# Mutating a minibinder against a Collimonas DUF2059 protein

The target is a DUF2059 domain-containing protein from Collimonas, or possibly one domain of it: MRRFSILFFAVFFSTAVHAASPSDASIEELLNSMHAEKIMDLMLPAIDKSMHQSMAMATEGKTLSAKQQQILDASTAKMMALMKDEMSWDKMHAMYVQIYRESFTQEEIDGLVAFYKSPAGVAYINKMPAVMQKTMGLMQTRMAEMIPKMKAAIQQAVEDVQNSK

The starting design is a 76-residue minibinder: SPLLFFLFLPSLQKFVAAAVKVILAADDLEDDDDDDDDDDERERKRKEVKEAYREFKKALPEFLKSFPLFPLFFFP

Structure prediction before any mutation:
Amino acid sequence: MRRFSILFFAVFFSTAVHAASPSDASIEELLNSMHAEKIMDLMLPAIDKSMHQSMAMATEGKTLSAKQQQILDASTAKMMALMKDEMSWDKMHAMYVQIYRESFTQEEIDGLVAFYKSPAGVAYINKMPAVMQKTMGLMQTRMAEMIPKMKAAIQQAVEDVQNSK
Amino acid sequence: SPLLFFLFLPSLQKFVAAAVKVILAADDLEDDDDDDDDDDERERKRKEVKEAYREFKKALPEFLKSFPLFPLFFFP
Repeated sequence: MRRFSILFFAVFFSTAVHAASPSDASIEELLNSMHAEKIMDLMLPAIDKSMHQSMAMATEGKTLSAKQQQILDASTAKMMALMKDEMSWDKMHAMYVQIYRESFTQEEIDGLVAFYKSPAGVAYINKMPAVMQKTMGLMQTRMAEMIPKMKAAIQQAVEDVQNSK
Repeated sequence: SPLLFFLFLPSLQKFVAAAVKVILAADDLEDDDDDDDDDDERERKRKEVKEAYREFKKALPEFLKSFPLFPLFFFP
């Protein structure tokens, strides 16, 4: 009877403890173990390249004056600077800390830290940039193959509408 | 996940292309080399600016909607 009351009290205390919000220090350790800042920095050059490719396509076949070229270069540089500032680690870090605090328990954060420090976690982090580049390359090829099929489907739909009269 | 990046890049590319087209169309309209052009040519240039600006107005909110997806890359 007395031991049963102690077990009930211990169980009651265990059930009264809601999954505690993780400490900011443990979230920092998680973000560091993921190399989140470094991964963010690797993505910015890909964004810059995409912007320059879009500008090149939009100006294809045009002869630009030196003035026009200077205006476009300054405008794209400003757009890139605004994106770099908005995607800065200081701003992204604050947002990640808030999201993780609201989304995970301390136990879950500790488990994630243990994973990213494990040999499999280290390999995942180190290989992820190359996996992303290969994924982007394969997806670009598949999108290029899909474009003529999408055009043909639209052309068929237009013909079907015209013929239904 | 890395797949969310594929939603961000296309909207960025559309936004940049639309911005470039507005800039060039506005510059062409304001160009000082056409004082001898007729009213039809100047109206054509104004129509091009209006059309480019309409496309920009469509592309800007689409890009801005994709911007919050970028941080989700780091959630496996």

The site is mostly helical and rich in methionine, whose flexible, greasy side chain molds around hydrophobic partners. The binder's first helix runs from target M132 and M136, past I47 and M51, to L72. Its second helix and tail reach target M83, M87, M43 and Y96.

All structures and binding effects here are computed, not measured. Each mutant changes binder residues in the current lead, the best design so far, beginning with the starting sequence.

## Q13F and L24H

Q: Binder Q13, in the first helix, hydrogen-bonds to target S50 and S54, while L24 rests against target L64, Q68 and L72. What do Q13F and L24H do to binding?

A: They sharply weaken predicted binding, leaving no reliable pose. Phenylalanine's side chain cannot hydrogen-bond to serine, and histidine is a polar neighbor for leucines. Either could be responsible.

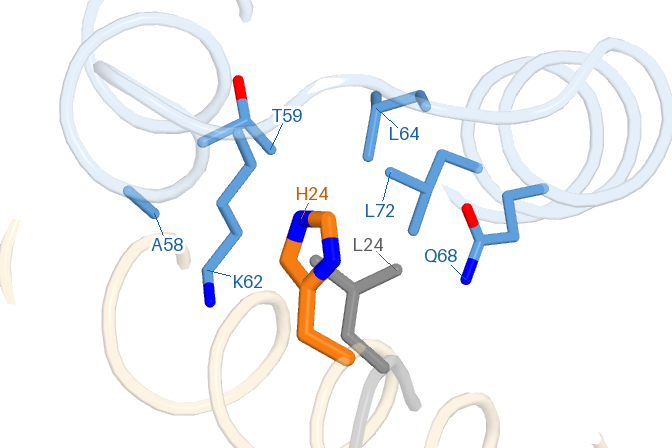
L24H laid onto the earlier design's pose near target L64, Q68 and L72, with the old side chain gray, the new one orange and target residues blue. Dashes in these pictures mark polar contacts in a single prediction; only those that persist from model to model count as bonds in the text.

## L9M and L12V

Q: In the first helix, binder L9 grazes target S50 and M136, and L12 nestles against target M51 and M83. Is the L9M/L12V mutant worth pursuing?

A: No, it is predicted to bind far worse, and its placement is uncertain. The shorter valine may not reach both methionines, though L9M could contribute.

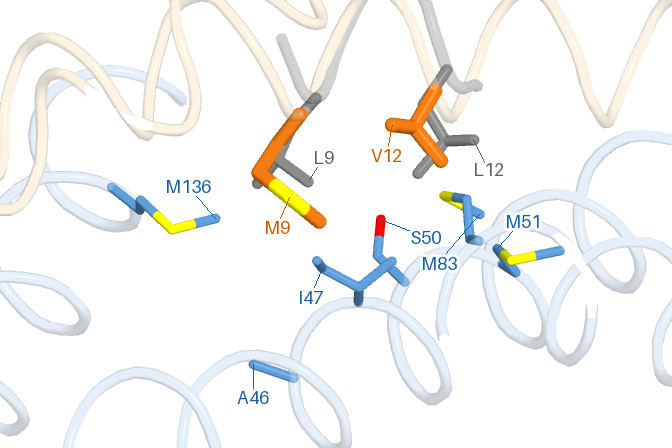
L12V and L9M with target I47, S50, M51, M83 and M136.

## V16N and F74W

Q: Binder V16 sits against target M51 and S54. F74, in the second helix, meets target I39, M40, M43 and Y96. Can V16N with F74W out-bind the current lead?

A: No, it falls far short in the prediction, with no convincing pose. Asparagine brings a polar amide to a greasy spot, and tryptophan may crowd its neighbors.

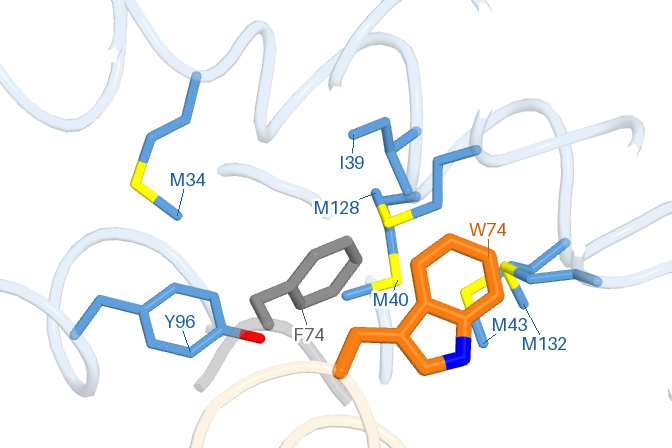
F74W laid onto the earlier design's pose near target I39, M40, M43 and Y96.

## L12Q and F63L

Q: Binder L12 and F63, on different helices, both lean on target M83, and L12 also touches M51. Would L12Q and F63L make the binder better?

A: Probably not; predicted binding is much worse, and the model cannot settle on a pose. Making one side chain polar and shrinking the other plausibly strips hydrophobic cover from target M83.

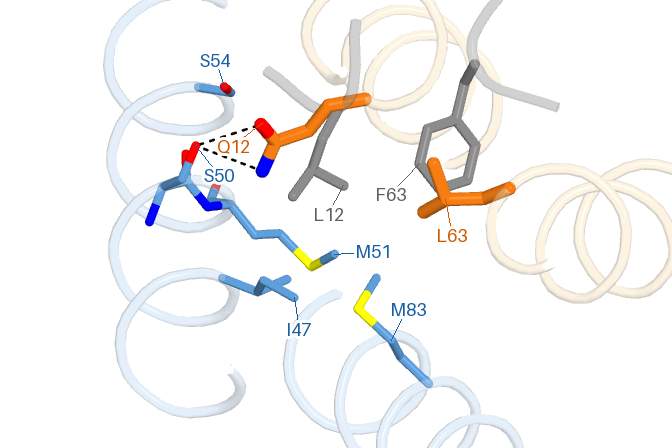
L12Q and F63L beside target I47, M51 and M83.

## L24R and F75Y

Q: Binder L24 contacts target L64, Q68 and L72, while F75, in the tail, contacts target Y96, I99 and Y100. What is the effect of L24R and F75Y?

A: Predicted binding drops steeply, with no dependable pose. Both mutations add polarity to hydrophobic contacts. As with histidine earlier, arginine at 24 may suit the target's leucines poorly, but neither was tested alone.

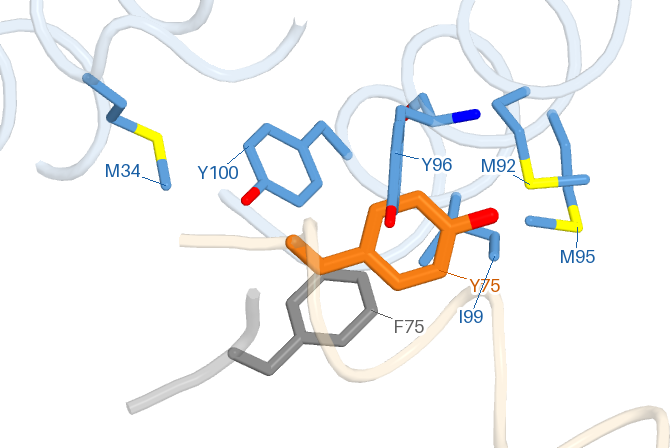
F75Y laid onto the earlier design's pose near target Y96, I99 and Y100.

## F6W and L12I

Q: Early in the first helix, binder F6 lies against target T135, M136 and M139; L12 lies against target M51 and M83. Is F6W/L12I worth taking further?

A: No, computed binding is far worse, and no clear pose emerges. Valine, glutamine and now isoleucine at 12 have all accompanied large losses, suggesting that leucine's shape matters. Each had a partner mutation, however, and here the bulky tryptophan could be the cause.

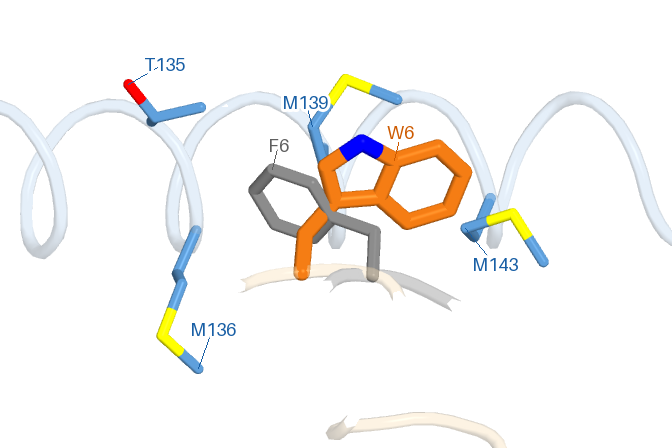
F6W beside target T135, M136, M139 and M143.

## A17Y and P71L

Q: Binder A17 offers only a backbone hydrogen bond to target S54. P71, in the second helix, touches target M92, M95 and Y96, with a backbone hydrogen bond to Y96. Can A17Y with P71L beat the current lead?

A: Yes, it is predicted to bind better, and it becomes the current lead. Both backbone bonds survive. Binder Y17 now covers target M57 and A58, while L71 keeps M92 and M95. Binder K21 also hydrogen-bonds to the backbone of target A58, and P76 picks up target M34.

The tyrosine likely buries surface that alanine could not reach, and replacing proline may relax the helix. The credit cannot be divided between them.

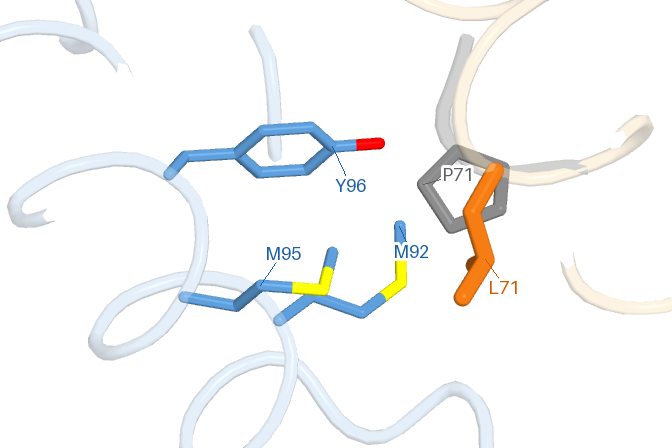
P71L with target M92, M95 and Y96.

## P2A and F6Y

Q: In the current lead, binder P2 touches target M132 and T135, and F6 touches target M139 and M143. Would P2A and F6Y improve things?

A: Probably not; predicted binding is worse. Binder A2 keeps only target M132, and Y6 merely brushes M136. Binder F75 also trades target M34 and A36 for I99 and Y100. Thinner packing at the start of the helix may explain the decline.

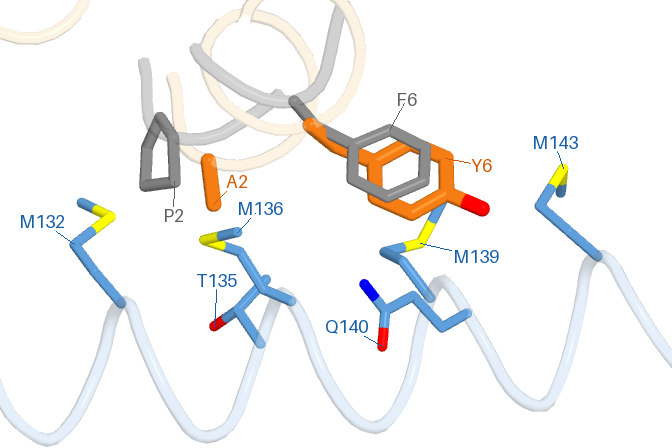
F6Y and P2A near target M132, T135, M136, M139 and M143.

## F70S and F74M

Q: On the second helix, binder F70 presses on target M43 and M87, and F74 on target I39 and M43. How do F70S and F74M affect binding?

A: They weaken it in the model. Binder S70 makes no lasting contact, whereas M74 keeps target I39 and M43 and adds M40. The lost ring at 70 is the likelier cause, since serine is too small and polar to fill its place.

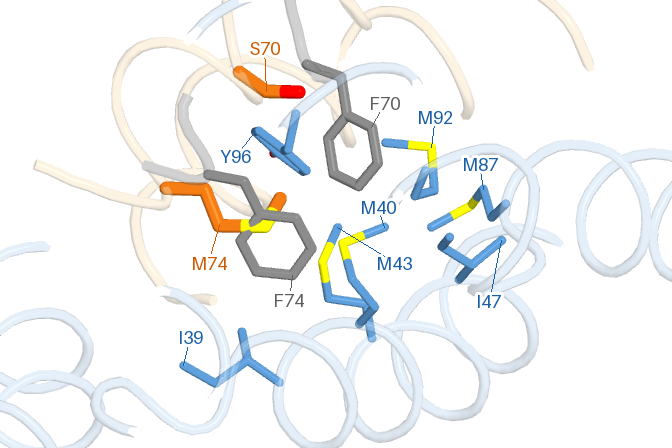
F74M and F70S among target I39, M40, M43 and M87.

## F8H and F63W

Q: Binder F8, in the first helix, rests on target I47, and F63, in the second, on target M83. Is the F8H/F63W mutant worth pursuing?

A: No, it is expected to bind far worse. Binder H8 lets go of target I47, though W63 stays on M83. Binder F5 loses target M136, and F75 loses M34 and A36. Histidine may be too polar here, or tryptophan may nudge the binder out of position.

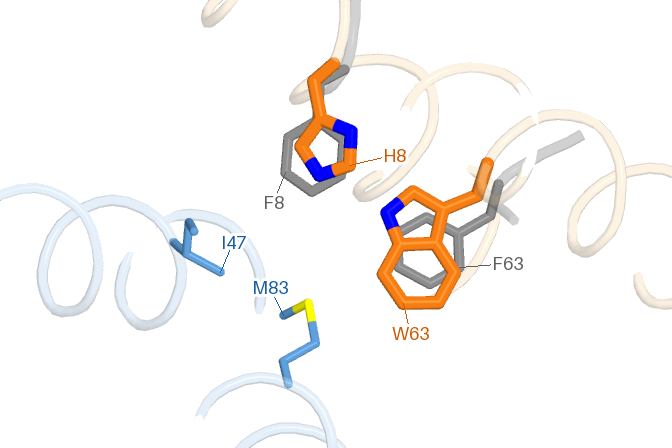
F63W and F8H with target I47 and M83.

## F5W and F8L

Q: Binder F5 contacts target M43 and M136, and F8, a helical turn away, contacts target I47. Can F5W with F8L out-bind the current lead?

A: No, predicted binding falls well short. Binder W5 touches target M43, A46 and M132, and L8 retains I47, although binder F74 loses target M43. These modest shifts do not explain so large a drop.

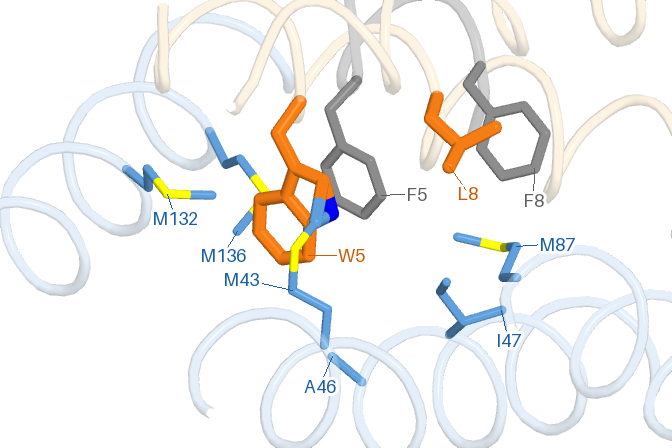
F5W and F8L near target M43, A46, I47, M132 and M136.

## L9A and Y17F

Q: Binder L9 only skims target S50 and M136. Y17 covers target M57 and A58 and bonds to S54 through its backbone. Would L9A and Y17F make a better binder?

A: Probably not; the prediction is far worse, with no trustworthy pose. The old contacts offer little explanation. Since L9M also accompanied a lost pose, leucine may matter more than its light touch suggests, though the missing hydroxyl at 17 could count too.

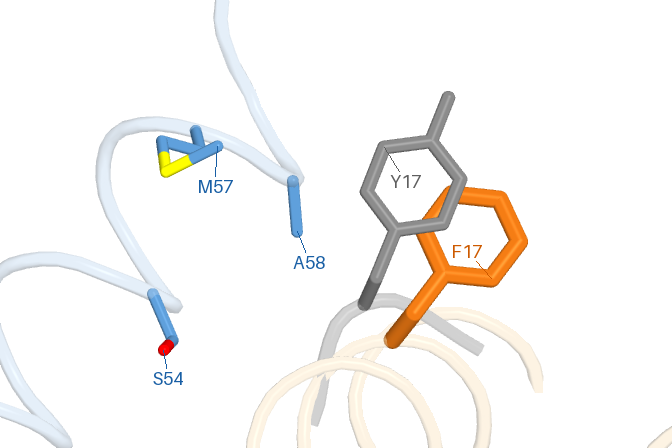
Y17F beside target S54, M57 and A58.

## L4Y and P76F

Q: Binder L4, in the first helix, has no consistent target contact. P76, the last residue of the tail, touches target M34. What do L4Y and P76F do to binding?

A: They strengthen predicted binding, and this mutant becomes the current lead. Binder Y4 still has no regular partner, but F76 settles against target Y96, I99 and Y100. Elsewhere, binder L9 gains target I47, Q13 gains packing against S50 and L71 gains E86, while F5 loses M136.

A phenyl ring suits this aromatic, greasy patch, so P76F is the likelier contributor, although an indirect effect of L4Y remains possible.

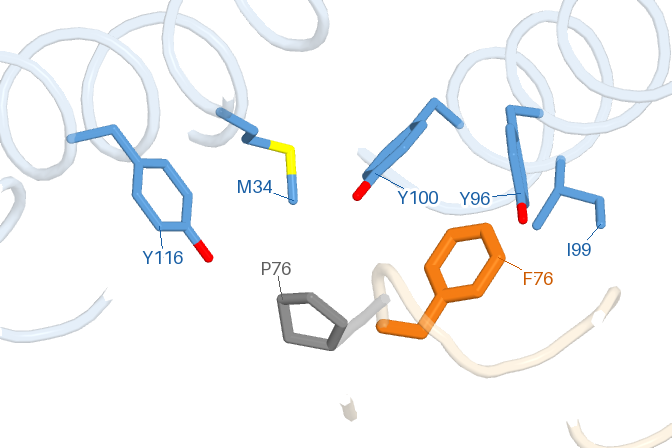
P76F with target M34, Y96, I99 and Y100.

## L3N and F67R

Q: Binder L3 lightly touches target M132 and M136, and F67, in the second helix, lies across target M83, E86 and M87. Is L3N/F67R worth following up?

A: No, modelled binding is much weaker. Binder N3 has no lasting contact, and R67 forms a salt bridge with target E86 but leaves both methionines. The charge pair probably cannot repay the lost hydrophobic burial, and binder F6 also slips off target M136.

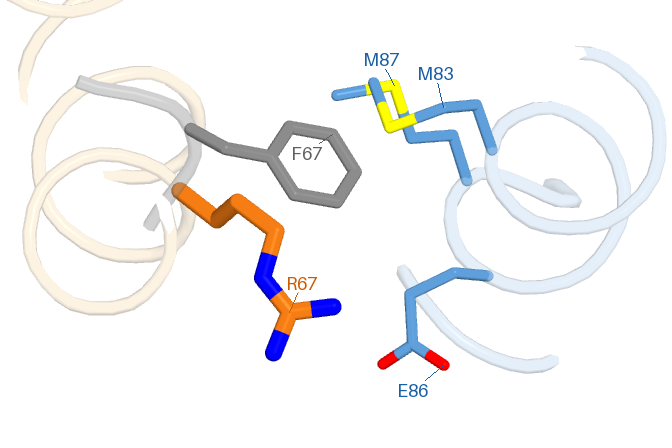
F67R beside target M83, E86 and M87.

## V16Y and F70W

Q: Binder V16 fits against target M51 and S54, and F70 against target M43 and M87. Can V16Y with F70W beat the current lead?

A: No, it trails badly in the prediction. Binder Y16 adds packing on target T76 and M79 and hydrogen bonds to S75 and T76, while W70 keeps the same partners. But binder Q13 loses target S50, and L9 loses I47. The larger rings may wedge the first helix away, so extra contacts need not mean a better fit.

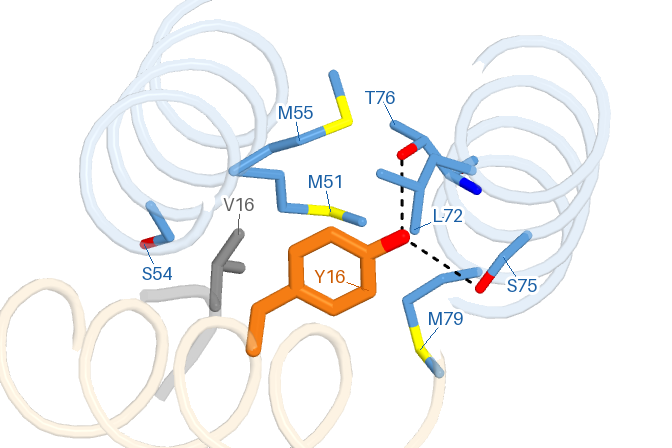
V16Y among target M51, S54, S75, T76 and M79.

## F15D and V16F

Q: In the first helix, binder F15 just brushes target M79, and V16 meets target M51 and S54. Would F15D and V16F help?

A: Probably not; predicted binding is far worse, and no firm pose is found. Aspartate puts a charge near a methionine, and phenylalanine may overfill valine's space. Taken with asparagine and tyrosine, this suggests that position 16 prefers something small and nonpolar.

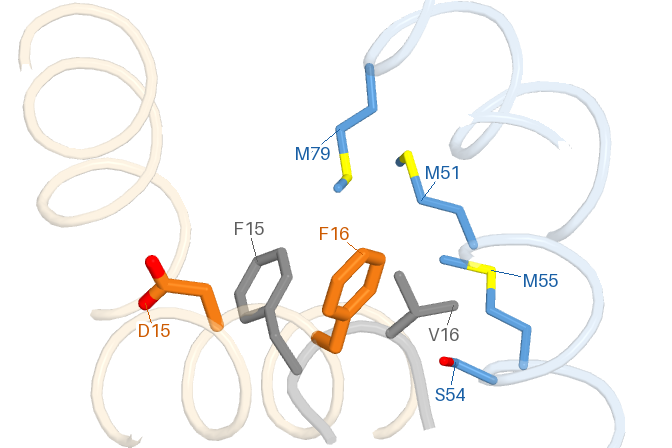
V16F and F15D near target M51, S54, M55 and M79.

## F6Y and F75P

Q: Binder F6 now touches target M132 and M136. F75 contacts target M34, A36, I39, M40 and Y96, with a backbone hydrogen bond to Y100. What do F6Y and F75P do to binding?

A: They weaken it, according to the model. Binder Y6 keeps only target M136, while P75 keeps M34 and Y96 and loses the hydrogen bond. Proline probably cannot fill the ring's space, though F6Y has now appeared in two weaker mutants and may share the blame.

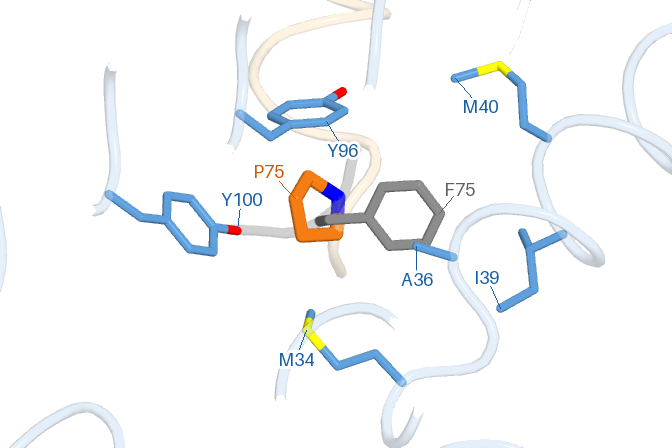
F75P with target M34, A36, I39, M40, Y96 and Y100.

## The overall best design

The best design carries A17Y and P71L together with L4Y and P76F. It is predicted to bind far better than the start, with a confidently modelled interface.

Its sequence is: SPLYFFLFLPSLQKFVYAAVKVILAADDLEDDDDDDDDDDERERKRKEVKEAYREFKKALPEFLKSFPLFLLFFFF

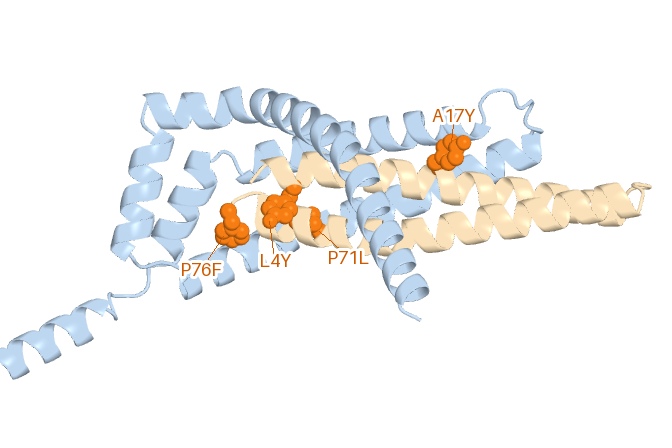
The final complex, with the target pale blue, the binder pale orange and side chains that differ from the start as orange spheres.

## What this target wants

The predictions favor a long, closely fitted hydrophobic face, though paired mutations leave each position's preference tentative. On the binder's first helix, that means phenylalanines at 5, 6 and 8 against target M43, I47, M132 and M136, and leucines at 9 and 12 around target I47, M51 and M83. Further along, they favor a small valine at 16, tyrosine at 17 over target M57 and A58, and leucine at 24 against target L64 and L72.

On the second helix, the favored residues are phenylalanines at 63, 67, 70 and 74 and leucine at 71, covering target I39, M43, M83, M87 and M92. In the tail, binder F75 meets the target patch around M34, and F76 meets target Y96, I99 and Y100.

Polar side chains belong opposite polar partners: binder Q13 with target S50, K21 with the backbone of target A58, and D27 and D31 with target K67.

The predictions argue against polar or charged replacements at greasy contacts, even for a salt bridge, and against enlarging side chains that already fit. Both predicted gains instead include a new aromatic ring where a small residue left hydrophobic target surface within reach.